# Substitutions in a minibinder against YmdB

The target was YmdB, a bacterial regulator of RNase III.

Target sequence: MPFSVVHHDITDMQVDAIVNAANTDLLMGGGVCGAIFRAAGASRMQEACDRLSPIRTGEAVITPGFDLPARYVIHTAGPLWRGGDHNEEALLRSCYRSCLAIASVHGCTSMAFPLISAGIYGYPRAEALDVAEDEIRYWLKENDSTMDVKLALWP

Starting binder, 69 residues: DLIKLFDFSEKEKRIVRRGRRYLRRTGYPIVLYLPYRDKSGKLRSIFIRASLFDNKIYLRIIFDDRDPQ

Co-folded model of the target and the binder:
Amino acid sequence: MPFSVVHHDITDMQVDAIVNAANTDLLMGGGVCGAIFRAAGASRMQEACDRLSPIRTGEAVITPGFDLPARYVIHTAGPLWRGGDHNEEALLRSCYRSCLAIASVHGCTSMAFPLISAGIYGYPRAEALDVAEDEIRYWLKENDSTMDVKLALWP
Amino acid sequence: DLIKLFDFSEKEKRIVRRGRRYLRRTGYPIVLYLPYRDKSGKLRSIFIRASLFDNKIYLRIIFDDRDPQ
């Protein structure tokens, strides 16, 4: 099964695509989003994102990686945690599914995810980990995919 | 036919075909990122937002002024 969890800075990873835990306006934020924008070249990345914004929660879009080692960045807007009764799990699963599909369409053979929604957005970490692993493994199985997928947790 | 409108390489043609298949199979919209050569031979890029409505495919083509990486 080509899925693994690693403790690594996602901006340094030598994969075809990395995922940005984006906001719906695709604006440079803090945390992982800020690190990705800075490593890519913040001006060039923001300009590309401005042509694609806004996106809805659960949606994903693709840009070049610019100065990143990764060829692409796939931006997805995870749900804000509101207690679990606001369709948060389904929206989080949609983020993983959409990013996997976009990477596959573009011929990616490797990609890396952050733990979507688990930081400032407040999704409980243990549940977010379970959703990530479950949805990624399910998608890879259902699509007979050999894509190497990593969940990159902060070192 | 998107492939006929642009002088795509075989790599880009595969992206378009996979995107069309995904859209037809799922109904979910998708954004493609593709290089192309303009009339002067200069390498450019485009974003293509594709959606399915009433069994028809709709495309929005967004030209990027910058060279692809």
């Amino acid at each position: 099964m080509p899925f693994s969890v690693v403790h690594h800075d996602i901006t340094d990873m030598q994969v075809d695509a990395i995922v940005n835990a984006a906001n719906t306006d695709l604006l440079m934020g803090g945390g992982v989003c800020g690190a990705i924008f800075r490593a890519a070249g913040a001006s060039r990345m923001q300009e590309a994102c401005d042509r694609l914004s806004p996106i809805r929660t659960g949606e994903a879009v693709i840009t070049p990686g610019f100065d990143l080692p990764a060829r692409y960045v796939i931006h997805t807007a995870g749900p804000l945690w509101r207690g679990g009764d606001h369709n948060e799990e389904a929206l989080l699963r949609s983020c993983y599914r959409s990013c996997l599909a976009i990477a596959s369409v573009h011929g990616c053979t490797s990609m890396a995810f952050p733990l979507i929604s688990a930081g400032i957005y407040g999704y409980p970490r243990a549940e977010a980990l379970d959703v990530a692993e479950d949805e990624i493994r399910y998608w890879l199985k259902e699509n007979d995919s050999t894509m190497d997928v990593k969940l990159a947790l902060w070192p | 036919d998107l492939i006929k409108l642009f002088d795509f390489s075989e790599k880009e043609k595969r992206i378009v075909r996979r995107g069309r298949r995904y859209l037809r199979r799922t109904g979910y919209p998708i954004v493609l990122y593709l290089p192309y050569r303009d009339k002067s031979g200069k390498l450019r890029s485009i974003f293509i937002r594709a959606s399915l409505f009433d069994n028809k495919i709709y495309l929005r083509i967004i030209f990027d002024d910058r060279d692809p990486q």

The target site combined a helical surface bearing Ala101, Ile102, Val105 and His106, a patch around Leu52, Val61 and Pro64, and a charged helix bearing Arg44, Glu47 and Arg51. The binder met it with a helix, three strands and their loops. Every structure and effect reported here came from computational prediction, not measurement.

Each variant was built on the baseline, the best design up to that point, and compared with it. All substitutions were in the binder.

## The binder strands and nearby loops

The pair p.Asn55Gly and p.Asp64Ser was predicted to leave the interaction with the target roughly alone. Binder position 55, in a loop, had no steady contact with either residue. On the third strand, Asp64 had formed a salt bridge with target Arg51, which serine gave up. That bridge therefore appeared dispensable. The starting design remained the baseline.

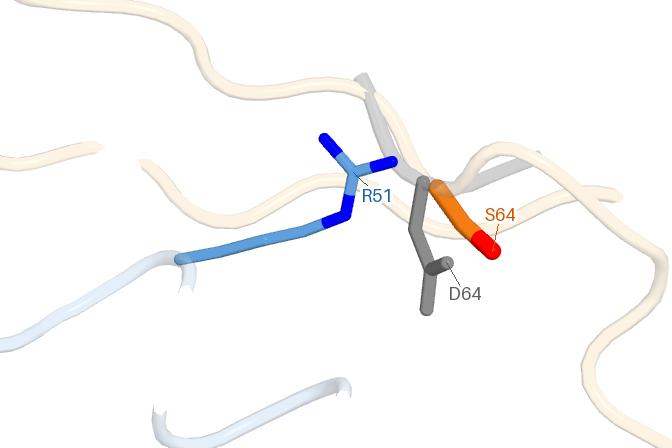
The p.Asp64Ser substitution beside target Arg51, with the old side chain gray, the new one orange and target residues blue. Only one of the repeated predictions is pictured each time, with dashes for its possible hydrogen bonds; only those that persist from model to model count as bonds in the text.

Predicted affinity after p.Leu32Met and p.Ile62Ser was reduced. On the first strand, methionine rested against target His106, which leucine had only grazed. On the third, the small polar serine kept little of isoleucine's packing against target Arg51, and binder Tyr33 lost contact with target Tyr72. Lost nonpolar packing was a plausible cause, though the two substitutions could not be separated. Neither was kept.

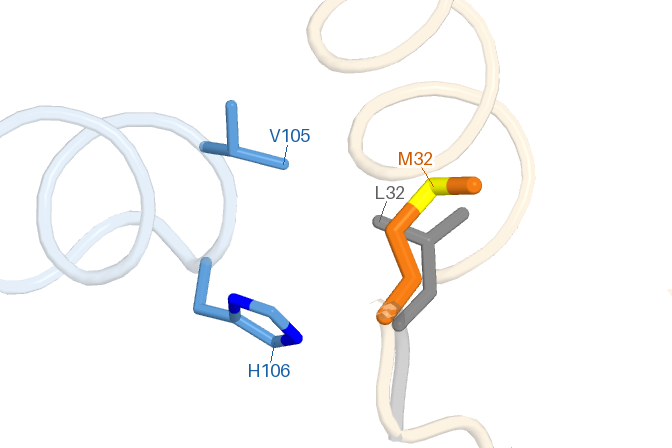
The p.Leu32Met substitution with target Val105 and His106.

With p.Ile30Tyr and p.Gln69Tyr, the modelled complex seemed far more loosely bound, and the variant was discarded. Binder Ile30, on the first strand, had nestled against target Ile102 and Val105, while the terminal Gln69 had just reached target Arg44. The variant could not be placed reliably. A bulky ring may have fitted poorly in isoleucine's aliphatic niche, but no dependable contacts were available to confirm this.

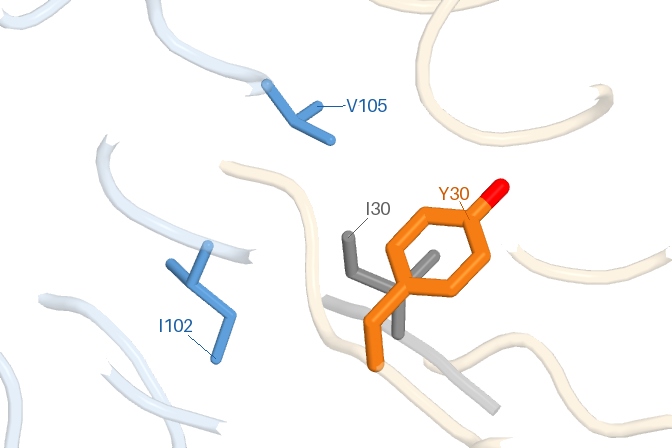
The p.Ile30Tyr substitution with target Ile102 and Val105.

## The binder helix and the Leu52 patch

If p.Ile15Met and p.Gln69Arg were made, binding would probably be severely compromised, according to the prediction. In the binder helix, Ile15 had lain against target His106, and methionine reached Val105 as well. Binder Arg69 packed against target Gly65, Phe66 and Arg71 and hydrogen-bonded to the backbone of Phe66, Leu68 and Ala70. These added contacts did not explain the decline, and the baseline stayed.

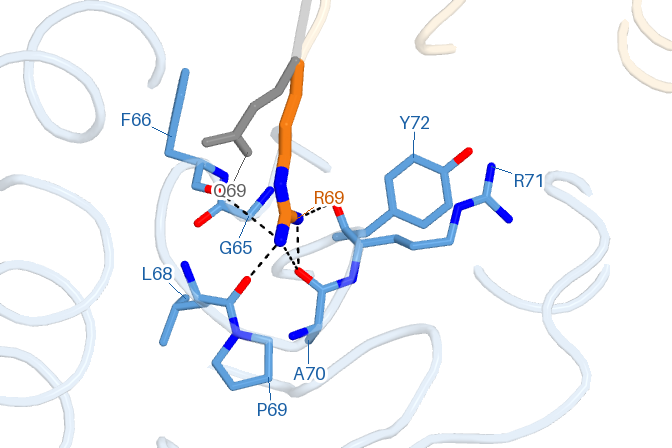
The p.Gln69Arg substitution beside the target stretch from Gly65 to Tyr72.

The notable thing about p.Ile15Thr with p.Leu32Phe was that it greatly weakened the predicted interaction. Binder Thr15 touched target Val105 as well as His106, and Phe32 packed against Val105, which leucine had only brushed. A more polar residue on the helix or a crowding ring on the strand could have been responsible, but the contacts did not settle it. Both were dropped.

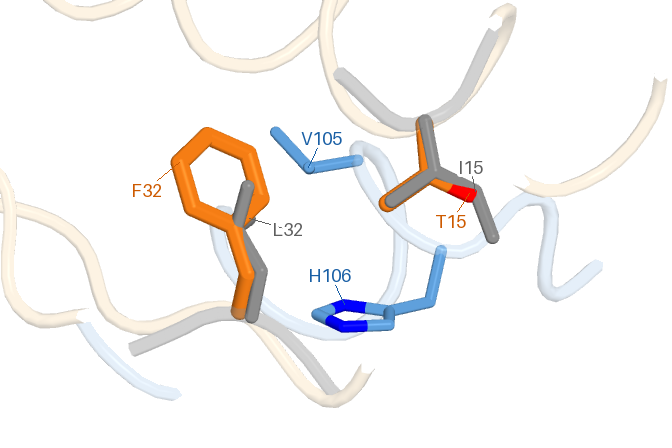
The p.Ile15Thr and p.Leu32Phe substitutions with target Val105 and His106.

Computed affinity after p.Ile15Val and p.Phe47Arg was sharply reduced. Binder Val15 contacted target Val105 and His106. On the second strand, Phe47 had covered target Leu52 and Pro64, whereas arginine hydrogen-bonded to the backbone of Leu52 and Pro54. The binder shifted and made new contacts, but its Val31 left target Val61 and its Tyr33 left Pro64 and Tyr72. Placing a charge on a nonpolar patch may have driven the shift. The variant was rejected.

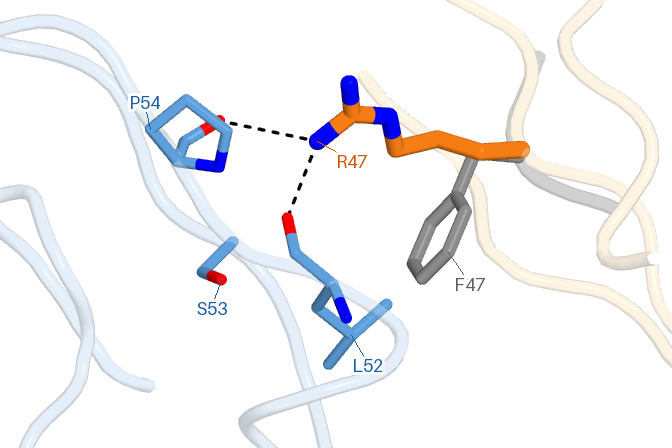
The p.Phe47Arg substitution with target Leu52, Ser53 and Pro54, the old binder superposed on the new pose.

With p.Tyr22Met and p.Asp65Tyr, the modelled complex seemed about as tightly bound. Methionine kept the binder helix against target Ala101 and added Val105, suggesting that a flexible nonpolar chain could stand in for the ring. Loop position 65 lost its marginal contact with target Arg51, and binder Arg25 gained a hydrogen bond to target Asn143. The baseline did not change.

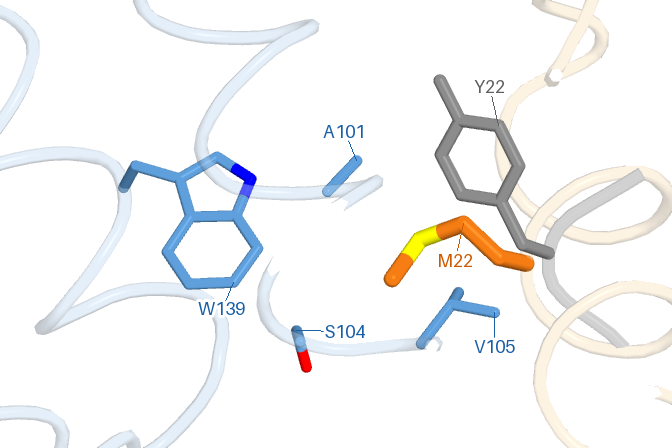
The p.Tyr22Met substitution with target Ala101, Ser104, Val105 and Trp139.

Making p.Leu32Ala and p.Phe47Tyr was predicted to improve binding. Like leucine, Ala32 only skimmed the target, and Tyr47 stayed on target Leu52 while losing the packing against Pro64. Binder Ile30 gained target Ala101, Val31 gained Ile102 and Arg25 hydrogen-bonded to Asn143, although binder Ile62 eased off target Arg51. The first strand may have settled more closely, but neither substitution could take sole credit. Both entered the new baseline.

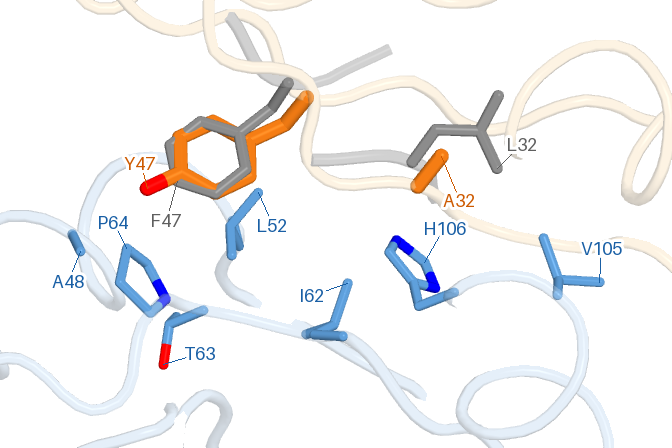
The p.Phe47Tyr and p.Leu32Ala substitutions with target residues including Leu52, Pro64, Val105 and His106.

## The charged edge and the helical surface

The combination of p.Asp64Ser and p.Arg66Lys left the predicted interaction essentially alone. Binder Ser64 still touched target Arg51, without a salt bridge. In the following loop, Arg66 had packed and paired with target Glu47 while sitting near the like-charged Arg51, and lysine hardly reached either. Neither salt bridge seemed essential, though relief of repulsion may have offset their loss. The variant was not adopted.

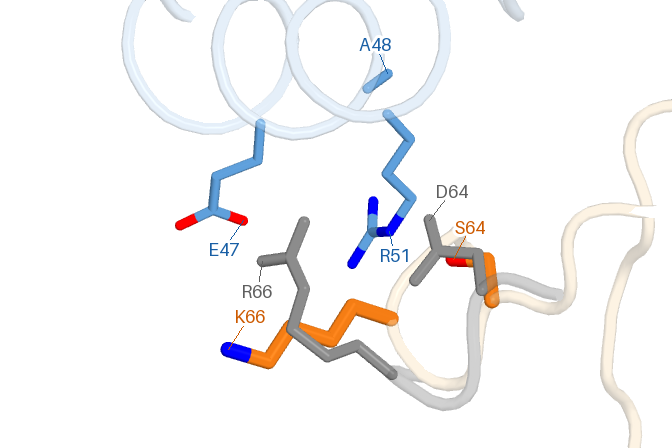
The p.Arg66Lys and p.Asp64Ser substitutions with target Glu47, Ala48 and Arg51.

Predicted affinity after p.Arg25His and p.Ile62Asn was lower, so the baseline held. On the binder helix, the shorter histidine lost arginine's hydrogen bond to target Asn143. Binder Ile62 had lightly touched target Arg51 and Leu52, and asparagine grazed only Arg51, while Tyr47 picked up target Pro64. This was another decline involving a polar residue at binder position 62, hinting that a nonpolar one supported the interface or the fold.

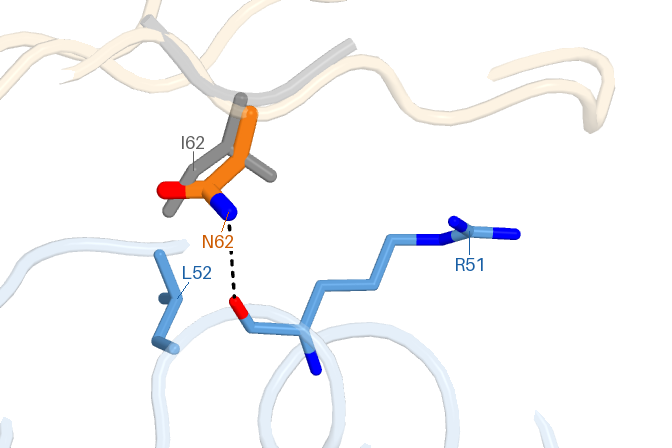
The p.Ile62Asn substitution with target Arg51 and Leu52.

With p.Ile15Phe and p.Tyr22Lys, the complex seemed far more loosely bound in the prediction, and neither was retained. The original helix residues had rested on target His106 and Ala101, respectively, but the variant gave no trustworthy binding pose. Extra bulk at 15, or a charge at 22 where methionine had been tolerated, might have disturbed this largely nonpolar contact.

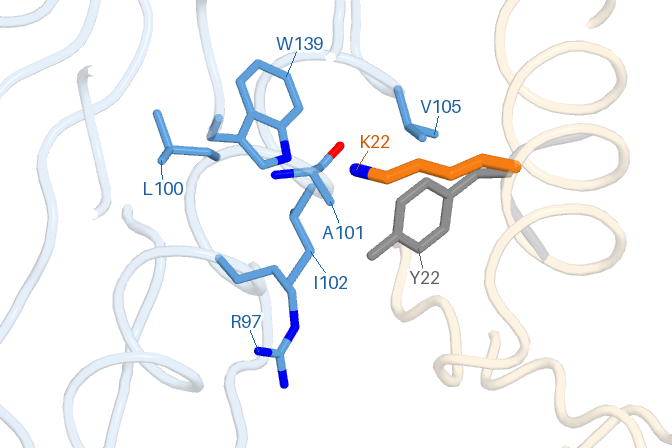
The p.Tyr22Lys substitution near target Arg97, Ala101, Val105 and Trp139, the variant superposed on the earlier design's pose.

If p.Arg49Tyr and p.Arg66Val were introduced, binding would be expected to suffer. On the second strand, Tyr49 lost arginine's salt bridge with target Glu59 and found no steady replacement. Binder Val66 packed against target Arg44, Glu47 and Phe66 but could not pair with Glu47. Binder Asp67 and Pro68 gained contacts, while Val31 lost target Ile102. Removing both polar side chains may have cost more than the new packing returned. The pair was set aside.

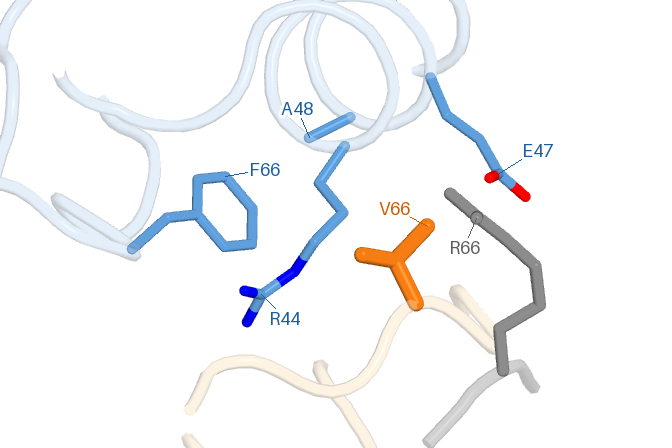
The p.Arg66Val substitution with target Arg44, Glu47, Ala48 and Phe66, the old binder superposed on the new pose.

The point about p.Gly19Leu with p.Asp64Asn was that it hardly altered the predicted interaction. In the binder helix, Leu19 was as marginal to target Val105 as glycine had been. Binder Asn64 replaced the salt bridge to target Arg51 with a hydrogen bond, again suggesting that the charge was optional. Binder Arg49 traded target Glu59 for the backbone of Leu52, so that bridge also looked replaceable. The baseline was retained.

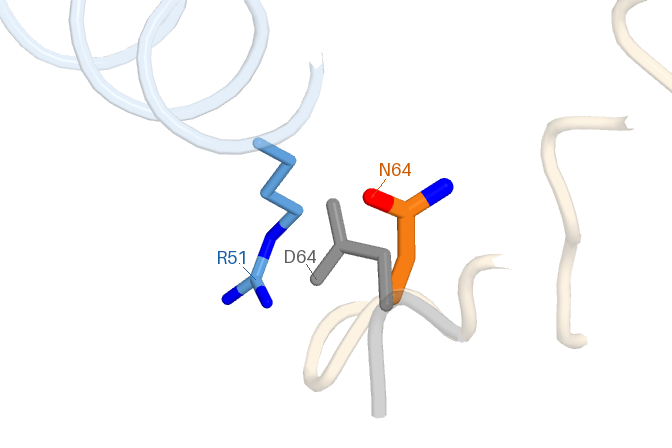
The p.Asp64Asn substitution with target Arg51.

## The central patch and flanking loops

Computed affinity after p.Tyr28Phe and p.Tyr47Val was about unchanged. Binder loop residue 28 lay against target Arg97 with or without its hydroxyl. Val47 still packed against target Leu52, now joined by binder Ile62, although binder Val31 lost target Val61 and Arg66 stopped packing against Glu47. Covering Leu52 apparently did not require an aromatic ring. Neither substitution was carried forward.

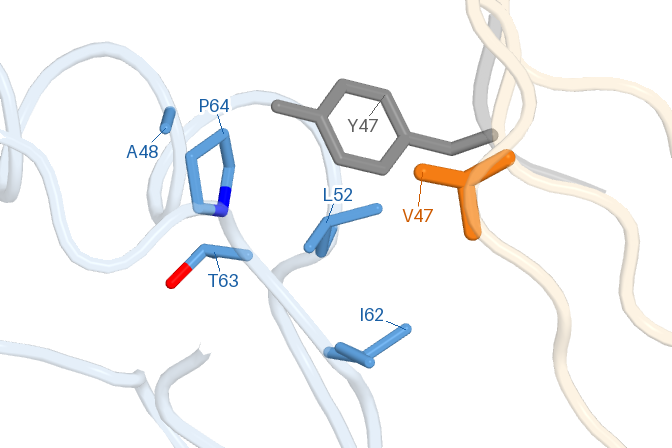
The p.Tyr47Val substitution with target Ala48, Leu52, Ile62, Thr63 and Pro64.

With p.Ala32Leu and p.Arg66Gln, the modelled complex seemed more tightly bound, and this became the baseline. The restored Leu32 made only glancing contacts. Binder Gln66 gave up the salt bridge with target Glu47, but hydrogen-bonded to the backbone of Arg44 and packed against Arg44, Glu47 and Phe66. It also removed a positive charge near target Arg51. Binder Tyr47 gained target Pro64, while the added contacts of Arg25, Ile30 and Val31 lapsed. Glutamine's combination of packing and hydrogen bonding, which valine could not offer, was a plausible but unisolated cause.

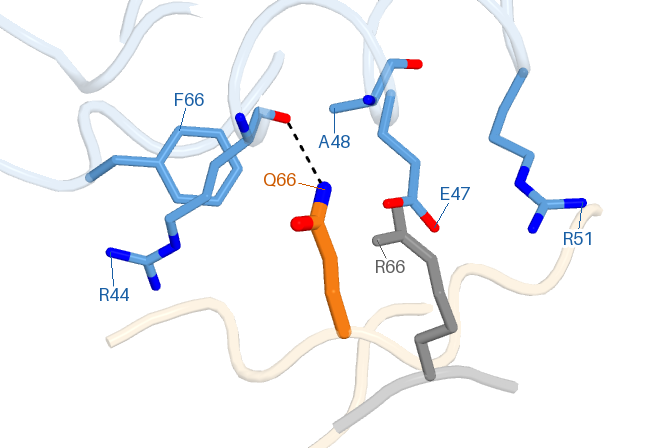
The p.Arg66Gln substitution with target Arg44, Glu47, Ala48, Arg51 and Phe66.

If p.Lys11Glu and p.Asp65Lys were made, predicted binding would be badly compromised. On the binder helix, Glu11 turned a like-charge approach to target Arg71 into a salt bridge. Binder Lys65 brushed target Arg51, where aspartate had made no steady contact. Binder Asp64 exchanged packing for a salt bridge with Arg51, and Gln66 lost its hydrogen bond to Arg44. A positive charge near Arg51 may have unsettled the loop, outweighing the new bridges. The variant was discarded.

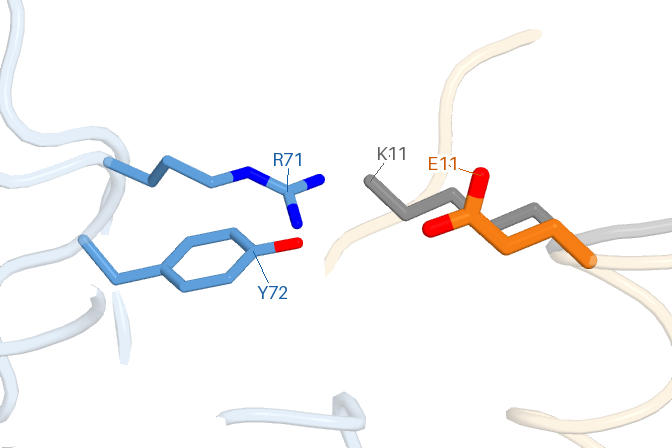
The p.Lys11Glu substitution with target Arg71 and Tyr72.

## The whole interface

The best design differed from the start by p.Phe47Tyr and p.Arg66Gln, with Leu32 restored. It was predicted to bind far better than the starting design, through a confidently modelled interface.

Final binder: DLIKLFDFSEKEKRIVRRGRRYLRRTGYPIVLYLPYRDKSGKLRSIYIRASLFDNKIYLRIIFDDQDPQ

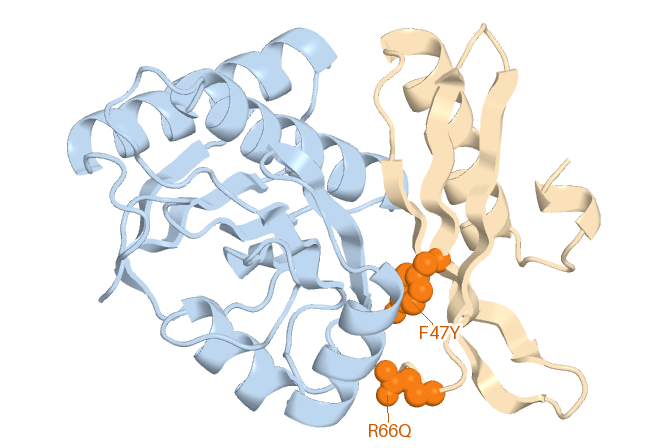
The final complex, with the target pale blue, the binder pale orange and side chains that differ from the start as orange spheres.

Because substitutions came in pairs, the preferences at single positions remained inferences. The predictions favored a largely nonpolar center, with binder Ile15 on target His106, Ile30 on Ile102 and Val105, Val31 on Val61, and Tyr33 on Pro64 and Tyr72. Binder position 47 suited an uncharged residue covering target Leu52, with tyrosine in the best design. Position 22 accepted tyrosine or methionine over target Ala101, and position 32 did well with leucine or alanine.

At the edge, the predictions favored neutral, hydrogen-bonding glutamine at binder position 66, against target Arg44, Glu47 and Phe66, and keeping binder Arg49 near target Glu59 and Leu52. Binder position 64 did not need a charge. The predictions disfavored variants that replaced binder Ile15, made Ile62 polar, put bulky residues at 30, 32 or 69, or placed positive charge at 22, 47 or 65. Extra contacts and salt bridges were not, by themselves, a reliable sign of better predicted binding.